Engineer: The target is a DUF4183 domain-containing protein from Cohnella: MPVPVPLPEPTSFVAVTVEGGFGFPNISGTSYVTFYPGMTLRQALFATGRVQFGPNGFIVSVAGIPVGGPIGLTVRYNGRVIPQTLLDLPITPGSTITLSLFYF

The starting minibinder is: SKHRRRLVRAVLKELFDDEKLIDKYAELVAKYVGPKHNKIVIKLAEKDINFAKAYKIMLVSVGLYNAYAEVYKRLKELLAAN

Here is the predicted structure of the unmutated complex.
């Protein structure tokens, strides 16, 4: 018989989705990252293990795909496209983040 | 193109609250995407700080910052000077 345990504060997650579309069909997927207060968009992306950052703090690869040449990248936070200069702003629990790769 | 303009429009919502300004600069920025436009982009940015802001945020929002490094550097300089 399970012992009743007081529920802790709900564990919250941030969903990080990579969308490859037709151009990158084998990389799409969602990672769930455990939220903590003060977590930034950058920290959520880093925690997935799928995103590499360059020395200027901008994303240089996603799911092993280099960004910057013919391959562009948008970062959507709760449906809103955001510039990479804003990756260090705190996010809310239950947030969704979408990385979309495309030829530009 | 229409798809490029729509993406730039979504990006410019971070800069502007006025839908007319968003539409204006989405059209203008999308028109001048491409390295062949680098000279005209810099000239437009020197005369219109909102265009400078809009083009710069586009570059960092669609992952073009490395491909357009010289334009990005110039836009940063213009905006740092006010």
């Amino acid at each position: 018989m399970p012992v009743p345990v007081p529920l802790p504060e709900p564990t919250s997650f941030v969903a990080v989705t990579v969308e490859g579309g037709f151009g990158f069909p084998n990389i799409s997927g969602t990672s769930y990252v455990t939220f903590y207060p003060g977590m930034t968009l950058r920290q959520a992306l880093f925690a997935t293990g799928r995103v590499q950052f360059g020395p200027n703090g901008f994303i240089v690869s996603v799911a092993g795909i280099p960004v910057g040449g013919p391959i562009g990248l948008t970062v959507r936070y709760n449906g809103r496209v955001i510039p990479q200069t804003l990756l260090d702003l705190p996010i809310t629990p239950g947030s969704t983040i979408t990385l979309s790769l495309f030829y530009f | 193109s229409k798809h490029r303009r729509r993406l730039v429009r979504a990006v410019l919502k971070e800069l502007f609250d006025d839908e007319k300004l968003i539409d204006k600069y989405a059209e203008l920025v999308a028109k001048y995407v491409g390295p062949k436009h680098n000279k005209i982009v810099i000239k437009l940015a020197e005369k219109d700080i909102n265009f400078a802001k809009a083009y710069k945020i586009m570059l960092v929002s669609v992952g073009l910052y490395n491909a357009y490094a010289e334009v990005y550097k110039r836009l940063k300089e213009l905006l740092a000077a006010n």

Analyst: All structures and outcomes here are computed predictions, not laboratory measurements.

Engineer: What does changing binder Val60 to His, in helix 4, do?

Analyst: The variant ranks far worse. Val60 rests against target Phe58, Pro83 and Thr85 and forms a backbone hydrogen bond with target Gln84. With histidine, no reliable binding arrangement emerges, so a poorly fitting ring is only a guess. The start remains the parent sequence, the best design so far.

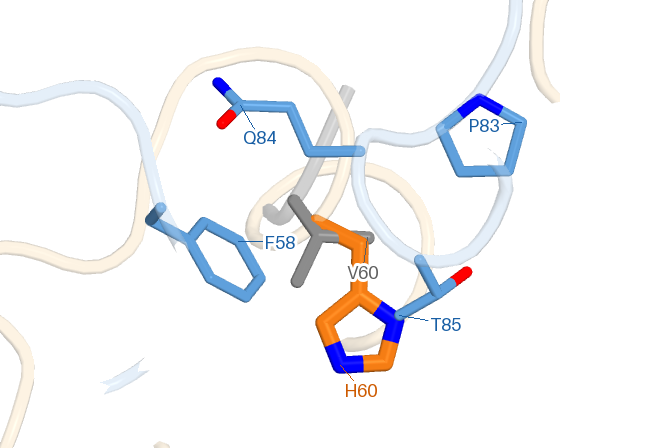
Binder Val60 to His, with the old side chain gray, the new one orange, and target Phe58, Pro83, Gln84 and Thr85 blue. Dashes in these pictures mark polar contacts in a single prediction; the text goes by what most predictions agree on, which may be fewer bonds.

Engineer: And binder Arg4 to Gln, in helix 1?

Analyst: It ranks about the same and is not kept. Both side chains lie against target Phe104, suggesting that this contact needs no positive charge. Elsewhere, binder Ala67 picks up target Gly69.

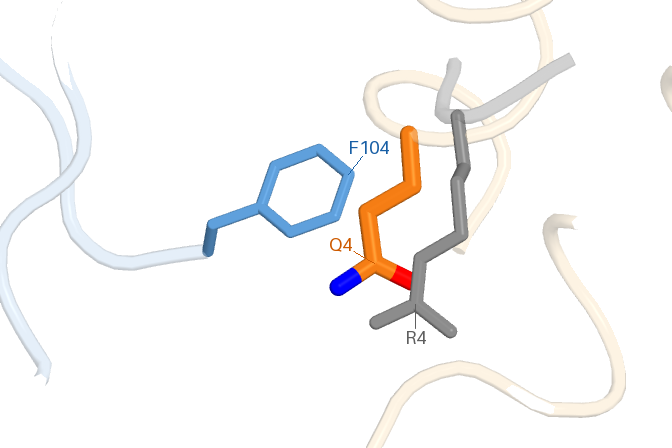
Binder Arg4 to Gln beside target Phe104.

Engineer: What about binder Val60 to Ile?

Analyst: Predicted affinity is essentially unchanged, so valine stays. Isoleucine preserves the contacts with target Phe58, Pro83 and Thr85 and the backbone bond to Gln84. Its extra carbon seems to fit without adding anything.

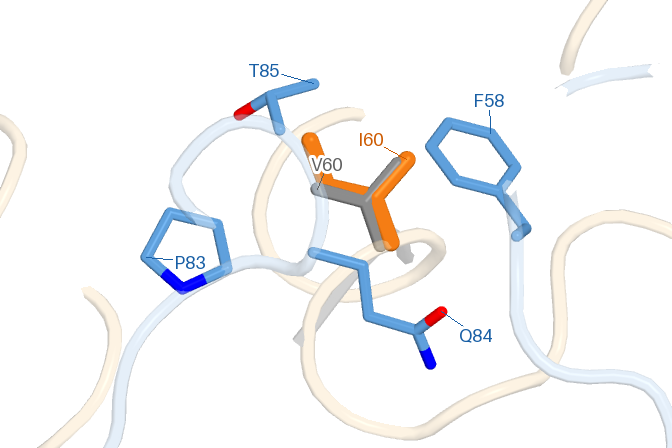
Binder Val60 to Ile among target Phe58, Pro83, Gln84 and Thr85.

Engineer: How does binder Ala67 to Tyr fare, in the loop after helix 4?

Analyst: It outperforms the parent sequence in silico and is carried forward. Alanine only grazes target Gly68, whereas tyrosine makes a backbone hydrogen bond with it and covers target Gly69 and Pro70. A broad ring plausibly suits this stretch, where glycine leaves the backbone accessible.

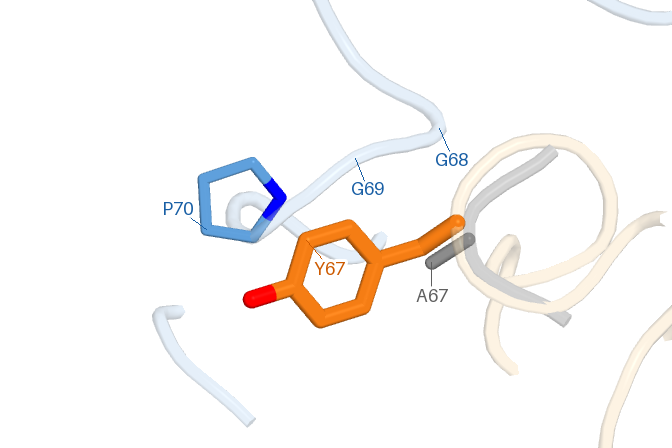
Binder Ala67 to Tyr near target Gly68, Gly69 and Pro70.

Engineer: Suppose binder helix 4 takes both Val60 to Glu and Val62 to Gly?

Analyst: That pair is expected to reduce affinity sharply and is dropped. In the parent sequence, Val60 touches target Phe58 and Thr85, while Val62 meets target Phe102 and Phe104 and bonds to the Leu73 backbone. The variant cannot be placed with confidence. Glycine removes a hydrophobic side chain and can loosen a helix, but neither edit can be blamed alone.

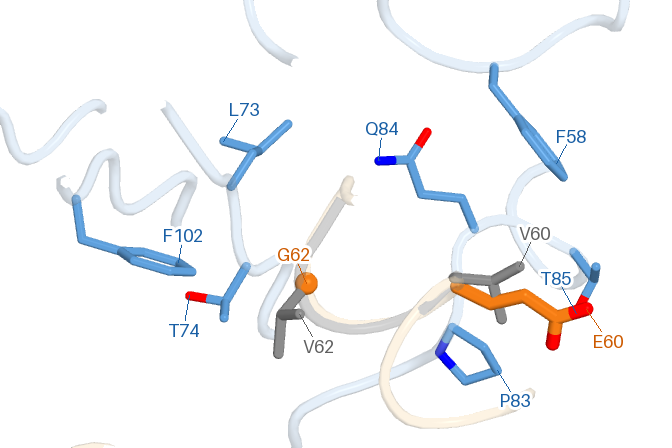
Binder Val60 to Glu and Val62 to Gly, with target Phe58, Leu73, Gln84, Thr85 and Phe102.

Engineer: What happens with binder Arg4 to Glu?

Analyst: It underperforms badly in silico, so arginine stays against target Phe104. There is no trustworthy complex to inspect. Since the similarly sized glutamine is tolerated, the negative charge is the likely problem.

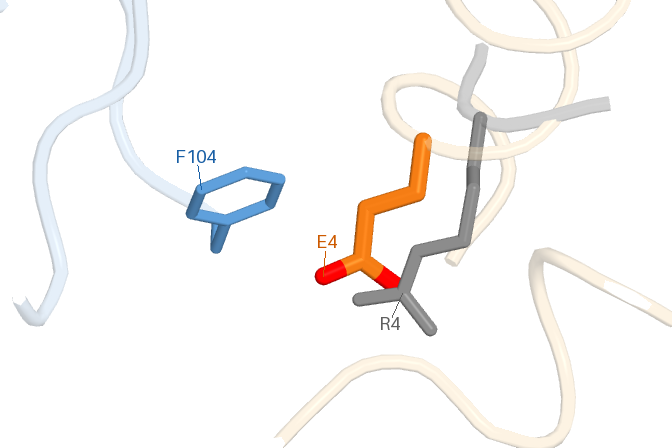
Binder Arg4 to Glu beside target Phe104.

Engineer: And binder Tyr72 to Arg, in helix 5?

Analyst: This ranks better and becomes the parent sequence. Arginine leans on target Phe58 as tyrosine does, and its flat, charged tip can suit an aromatic ring. Backbone bonding to target Gly68 also shifts from binder Tyr67 to binder Tyr65 and Asn66, so the benefit may be indirect.

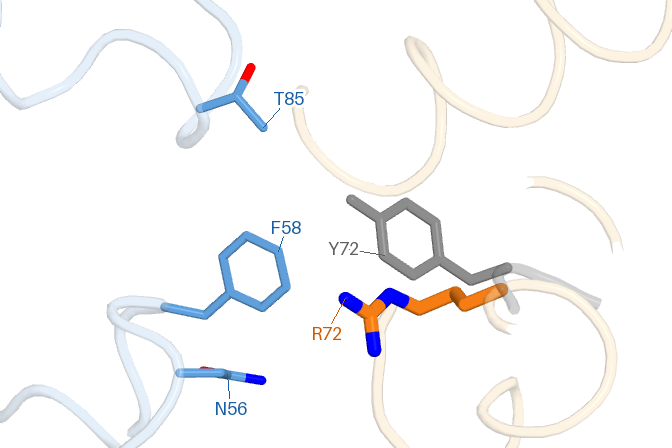
Binder Tyr72 to Arg near target Asn56, Phe58 and Thr85.

Engineer: What about binder Val60 to Glu together with Tyr65 to Met, in the loop?

Analyst: Together they are expected to enhance affinity, and both are kept. Glu60 retains target Thr85 and the Gln84 backbone bond but gives up Phe58 and Pro83. Met65 still touches target Phe58 and Gln84, without tyrosine's hydrogen bonds to Ile59, Gly68 and Gln84. Meanwhile binder Met58 reaches target Phe104, and binder Asn66 trades target Gly68 and Gly69 for a hydrogen bond to target Asn56. The credit cannot be divided, though glutamate's acceptance here casts suspicion on glycine in the earlier pair.

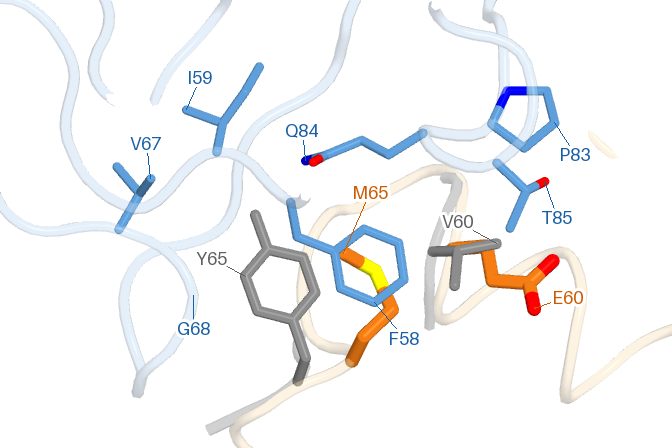
Binder Val60 to Glu and Tyr65 to Met, with target Phe58, Ile59, Gly68, Pro83, Gln84 and Thr85.

Engineer: How does binder Tyr67 to Lys compare?

Analyst: It ranks far worse, and tyrosine stays. Lysine only brushes target Gly68, losing that backbone bond and the packing on Gly69 and Pro70. Binder Asn66 also lets go of target Asn56. A flexible, charged chain seems a poor substitute for the ring.

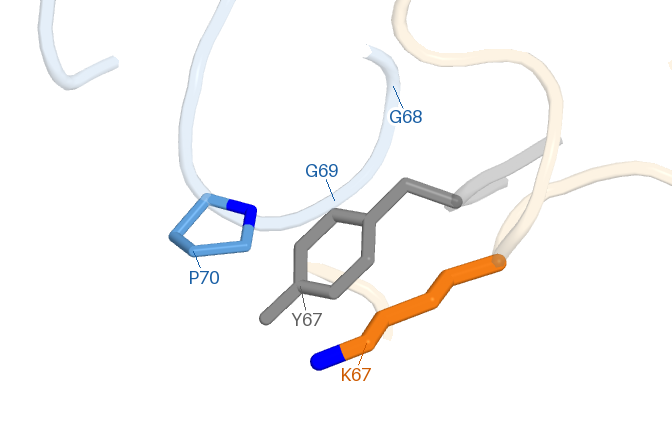
Binder Tyr67 to Lys near target Gly68, Gly69 and Pro70.

Engineer: And binder Val62 to Thr?

Analyst: The edit is expected to reduce affinity greatly and is not kept. Threonine still meets target Phe102 and Phe104 and bonds to Leu73, but it replaces a methyl with a hydroxyl, probably costly to bury beside aromatic rings. Binder Gly63 loses its backbone bond to target Leu73, and binder Met58 leaves target Phe104. Binder Asn66 switches from target Asn56 to the backbones of target Ile59 and Val67.

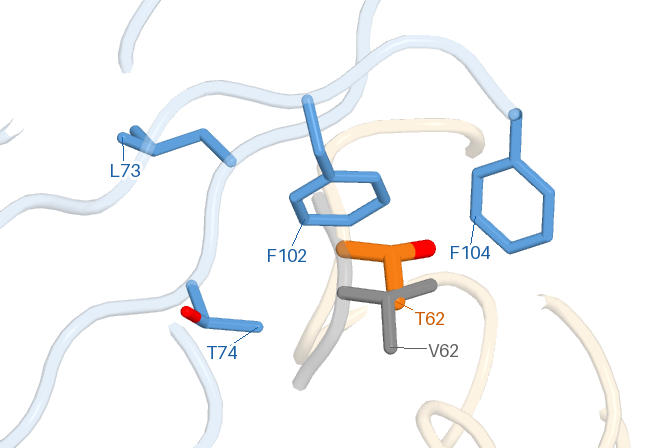
Binder Val62 to Thr among target Leu73, Thr74, Phe102 and Phe104.

Engineer: What does binder Arg72 to Leu do?

Analyst: It underperforms in silico, leaving the parent sequence unchanged. Arginine reaches target Phe58, while leucine finds no lasting partner, perhaps because it is shorter than either arginine or tyrosine. A new contact between binder Glu60 and target Pro83 does not make up the difference.

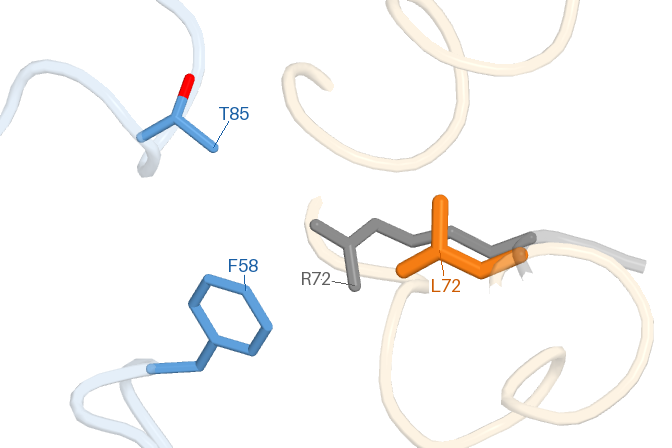
Binder Arg72 to Leu near target Phe58 and Thr85.

Engineer: And binder Arg72 to Tyr?

Analyst: The reversal ranks better and is carried forward. Tyrosine keeps the contact with target Phe58, while binder Glu60 gains target Pro83 and binder Tyr67 settles against target Gly68. Arginine was preferred before binder positions 60 and 65 changed, so the choice apparently depends on those neighbors at the interface.

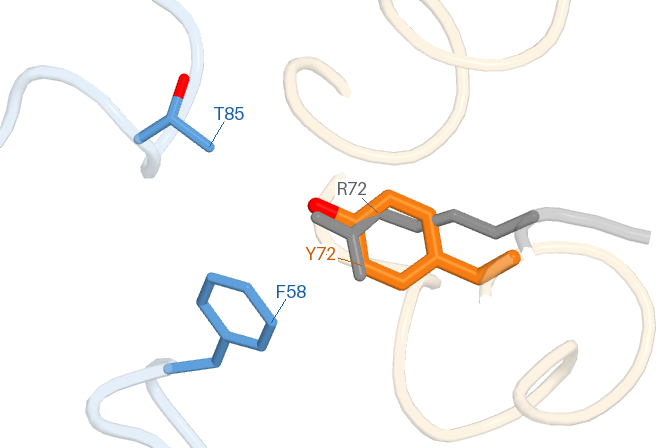
Binder Arg72 to Tyr near target Phe58 and Thr85.

Engineer: What about binder Met58 to Lys, in helix 4?

Analyst: Lysine is expected to reduce affinity, so methionine stays. Both touch target Phe104, but a charge may be unwelcome on that hydrophobic surface. Binder Leu7 also leaves target Phe102 and Phe104 and, along with binder Val11, contacts target Val81.

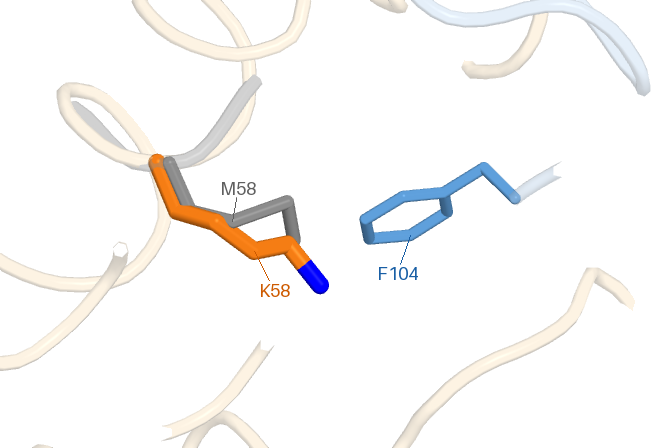
Binder Met58 to Lys beside target Phe104.

Engineer: How does binder Leu7 to Ile fare, in helix 1?

Analyst: It ranks level with the parent sequence and is not adopted. Isoleucine holds target Phe102 and Phe104 but loses Thr74. Binder Val8 gains target Phe104 while binder Gly63 loses its bond to target Leu73, changes that may offset one another.

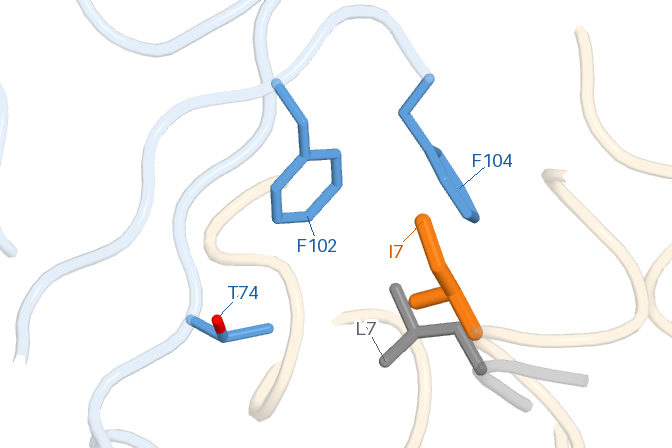
Binder Leu7 to Ile near target Thr74, Phe102 and Phe104.

Engineer: Suppose the binder takes Ala10 to Glu in helix 1 and Ile57 to Phe in helix 4?

Analyst: This variant outperforms the parent sequence in silico and replaces it. Alanine has no consistent partner, whereas Glu10 forms a salt bridge with target Arg76 and touches target Val81. Phe57 rests on target Pro83, which isoleucine hardly reaches, and binder Val8 gains target Phe104. Charge pairing and ring packing on proline are both plausible benefits, but they arrive together.

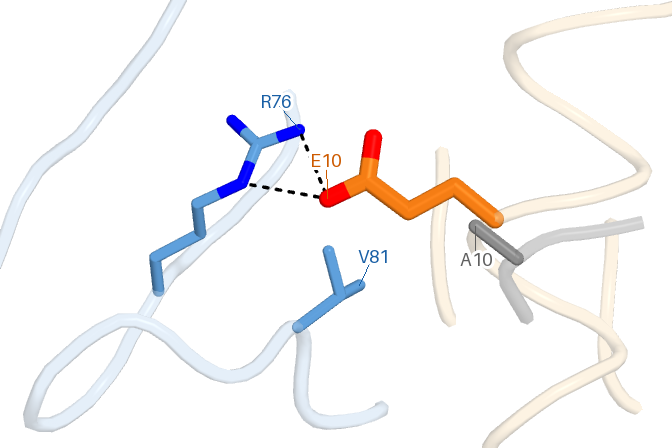
Binder Ala10 to Glu near target Arg76 and Val81.

Engineer: What about binder Glu10 to Val with Phe57 to Leu?

Analyst: Expected affinity holds about steady, and the parent sequence stands. Val10 loses the salt bridge to target Arg76 and only skims target Val81, while Leu57 maintains contact with target Pro83. Neither the bridge nor the aromatic ring appears essential, although one edit could be masking the other.

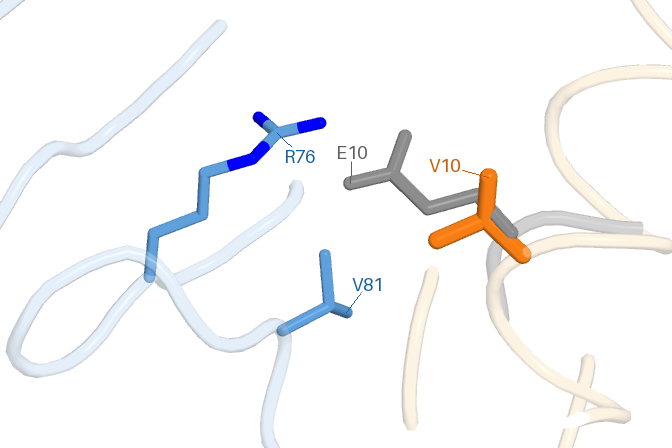
Binder Glu10 to Val near target Arg76 and Val81.

Engineer: And binder Val33 to Gln, in a loop, with Val62 to Thr?

Analyst: The pair ranks worse and is dropped. Gln33 still touches target Phe104, and Thr62 keeps valine's contacts with target Leu73, Phe102 and Phe104. However, binder Arg4 and Val8 lose target Phe104, and binder Tyr67 stops packing against target Gly68. Threonine is the likelier cause, given its earlier result alone, but glutamine's own effect is unknown.

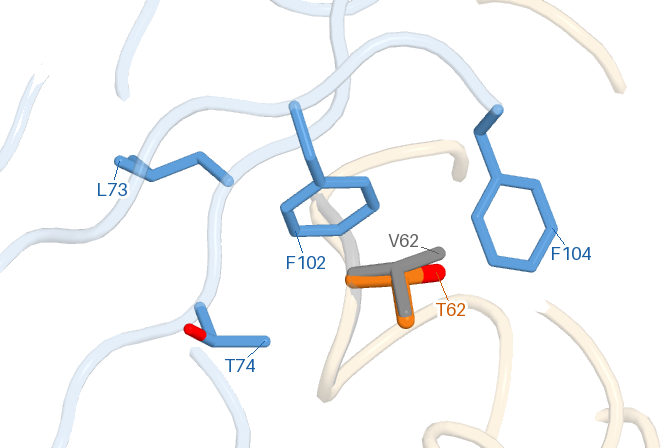
Binder Val62 to Thr among target Leu73, Thr74, Phe102 and Phe104.

Engineer: Which design comes out best overall?

Analyst: The binder carrying Ala10 to Glu, Ile57 to Phe, Val60 to Glu, Tyr65 to Met and Ala67 to Tyr. It ranks far better than the start, and its interface is predicted with confidence.

Its sequence is: SKHRRRLVREVLKELFDDEKLIDKYAELVAKYVGPKHNKIVIKLAEKDINFAKAYKFMLESVGLMNYYAEVYKRLKELLAAN

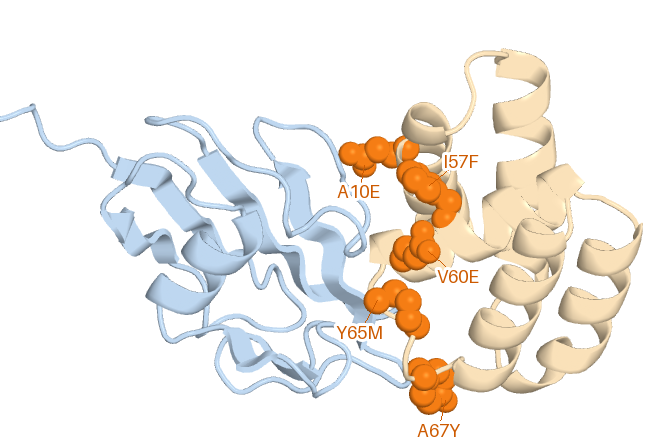
The final complex, with the target pale blue, the binder pale orange and side chains that differ from the start as orange spheres.

Engineer: So what does this target want from a binder?

Analyst: The predictions favor hydrophobic cover around target Phe102 and Phe104, notably binder Val62, Met58 and either leucine or isoleucine at 7. Backbone bonds join binder positions 62 and 63 to target Leu73, and binder position 60 to target Gln84.

They also favor tyrosine at binder position 67 against the target's glycine loop, and a long side chain at 72 that reaches target Phe58, preferably tyrosine when the binder has Glu60 and Met65. Phenylalanine or leucine at binder position 57 can cover target Pro83, while the salt bridge from binder position 10 looks optional.

On the binder, the predictions argue against threonine and probably glycine at 62, lysine at 58 or 67, histidine at 60, glutamate at 4 and leucine at 72.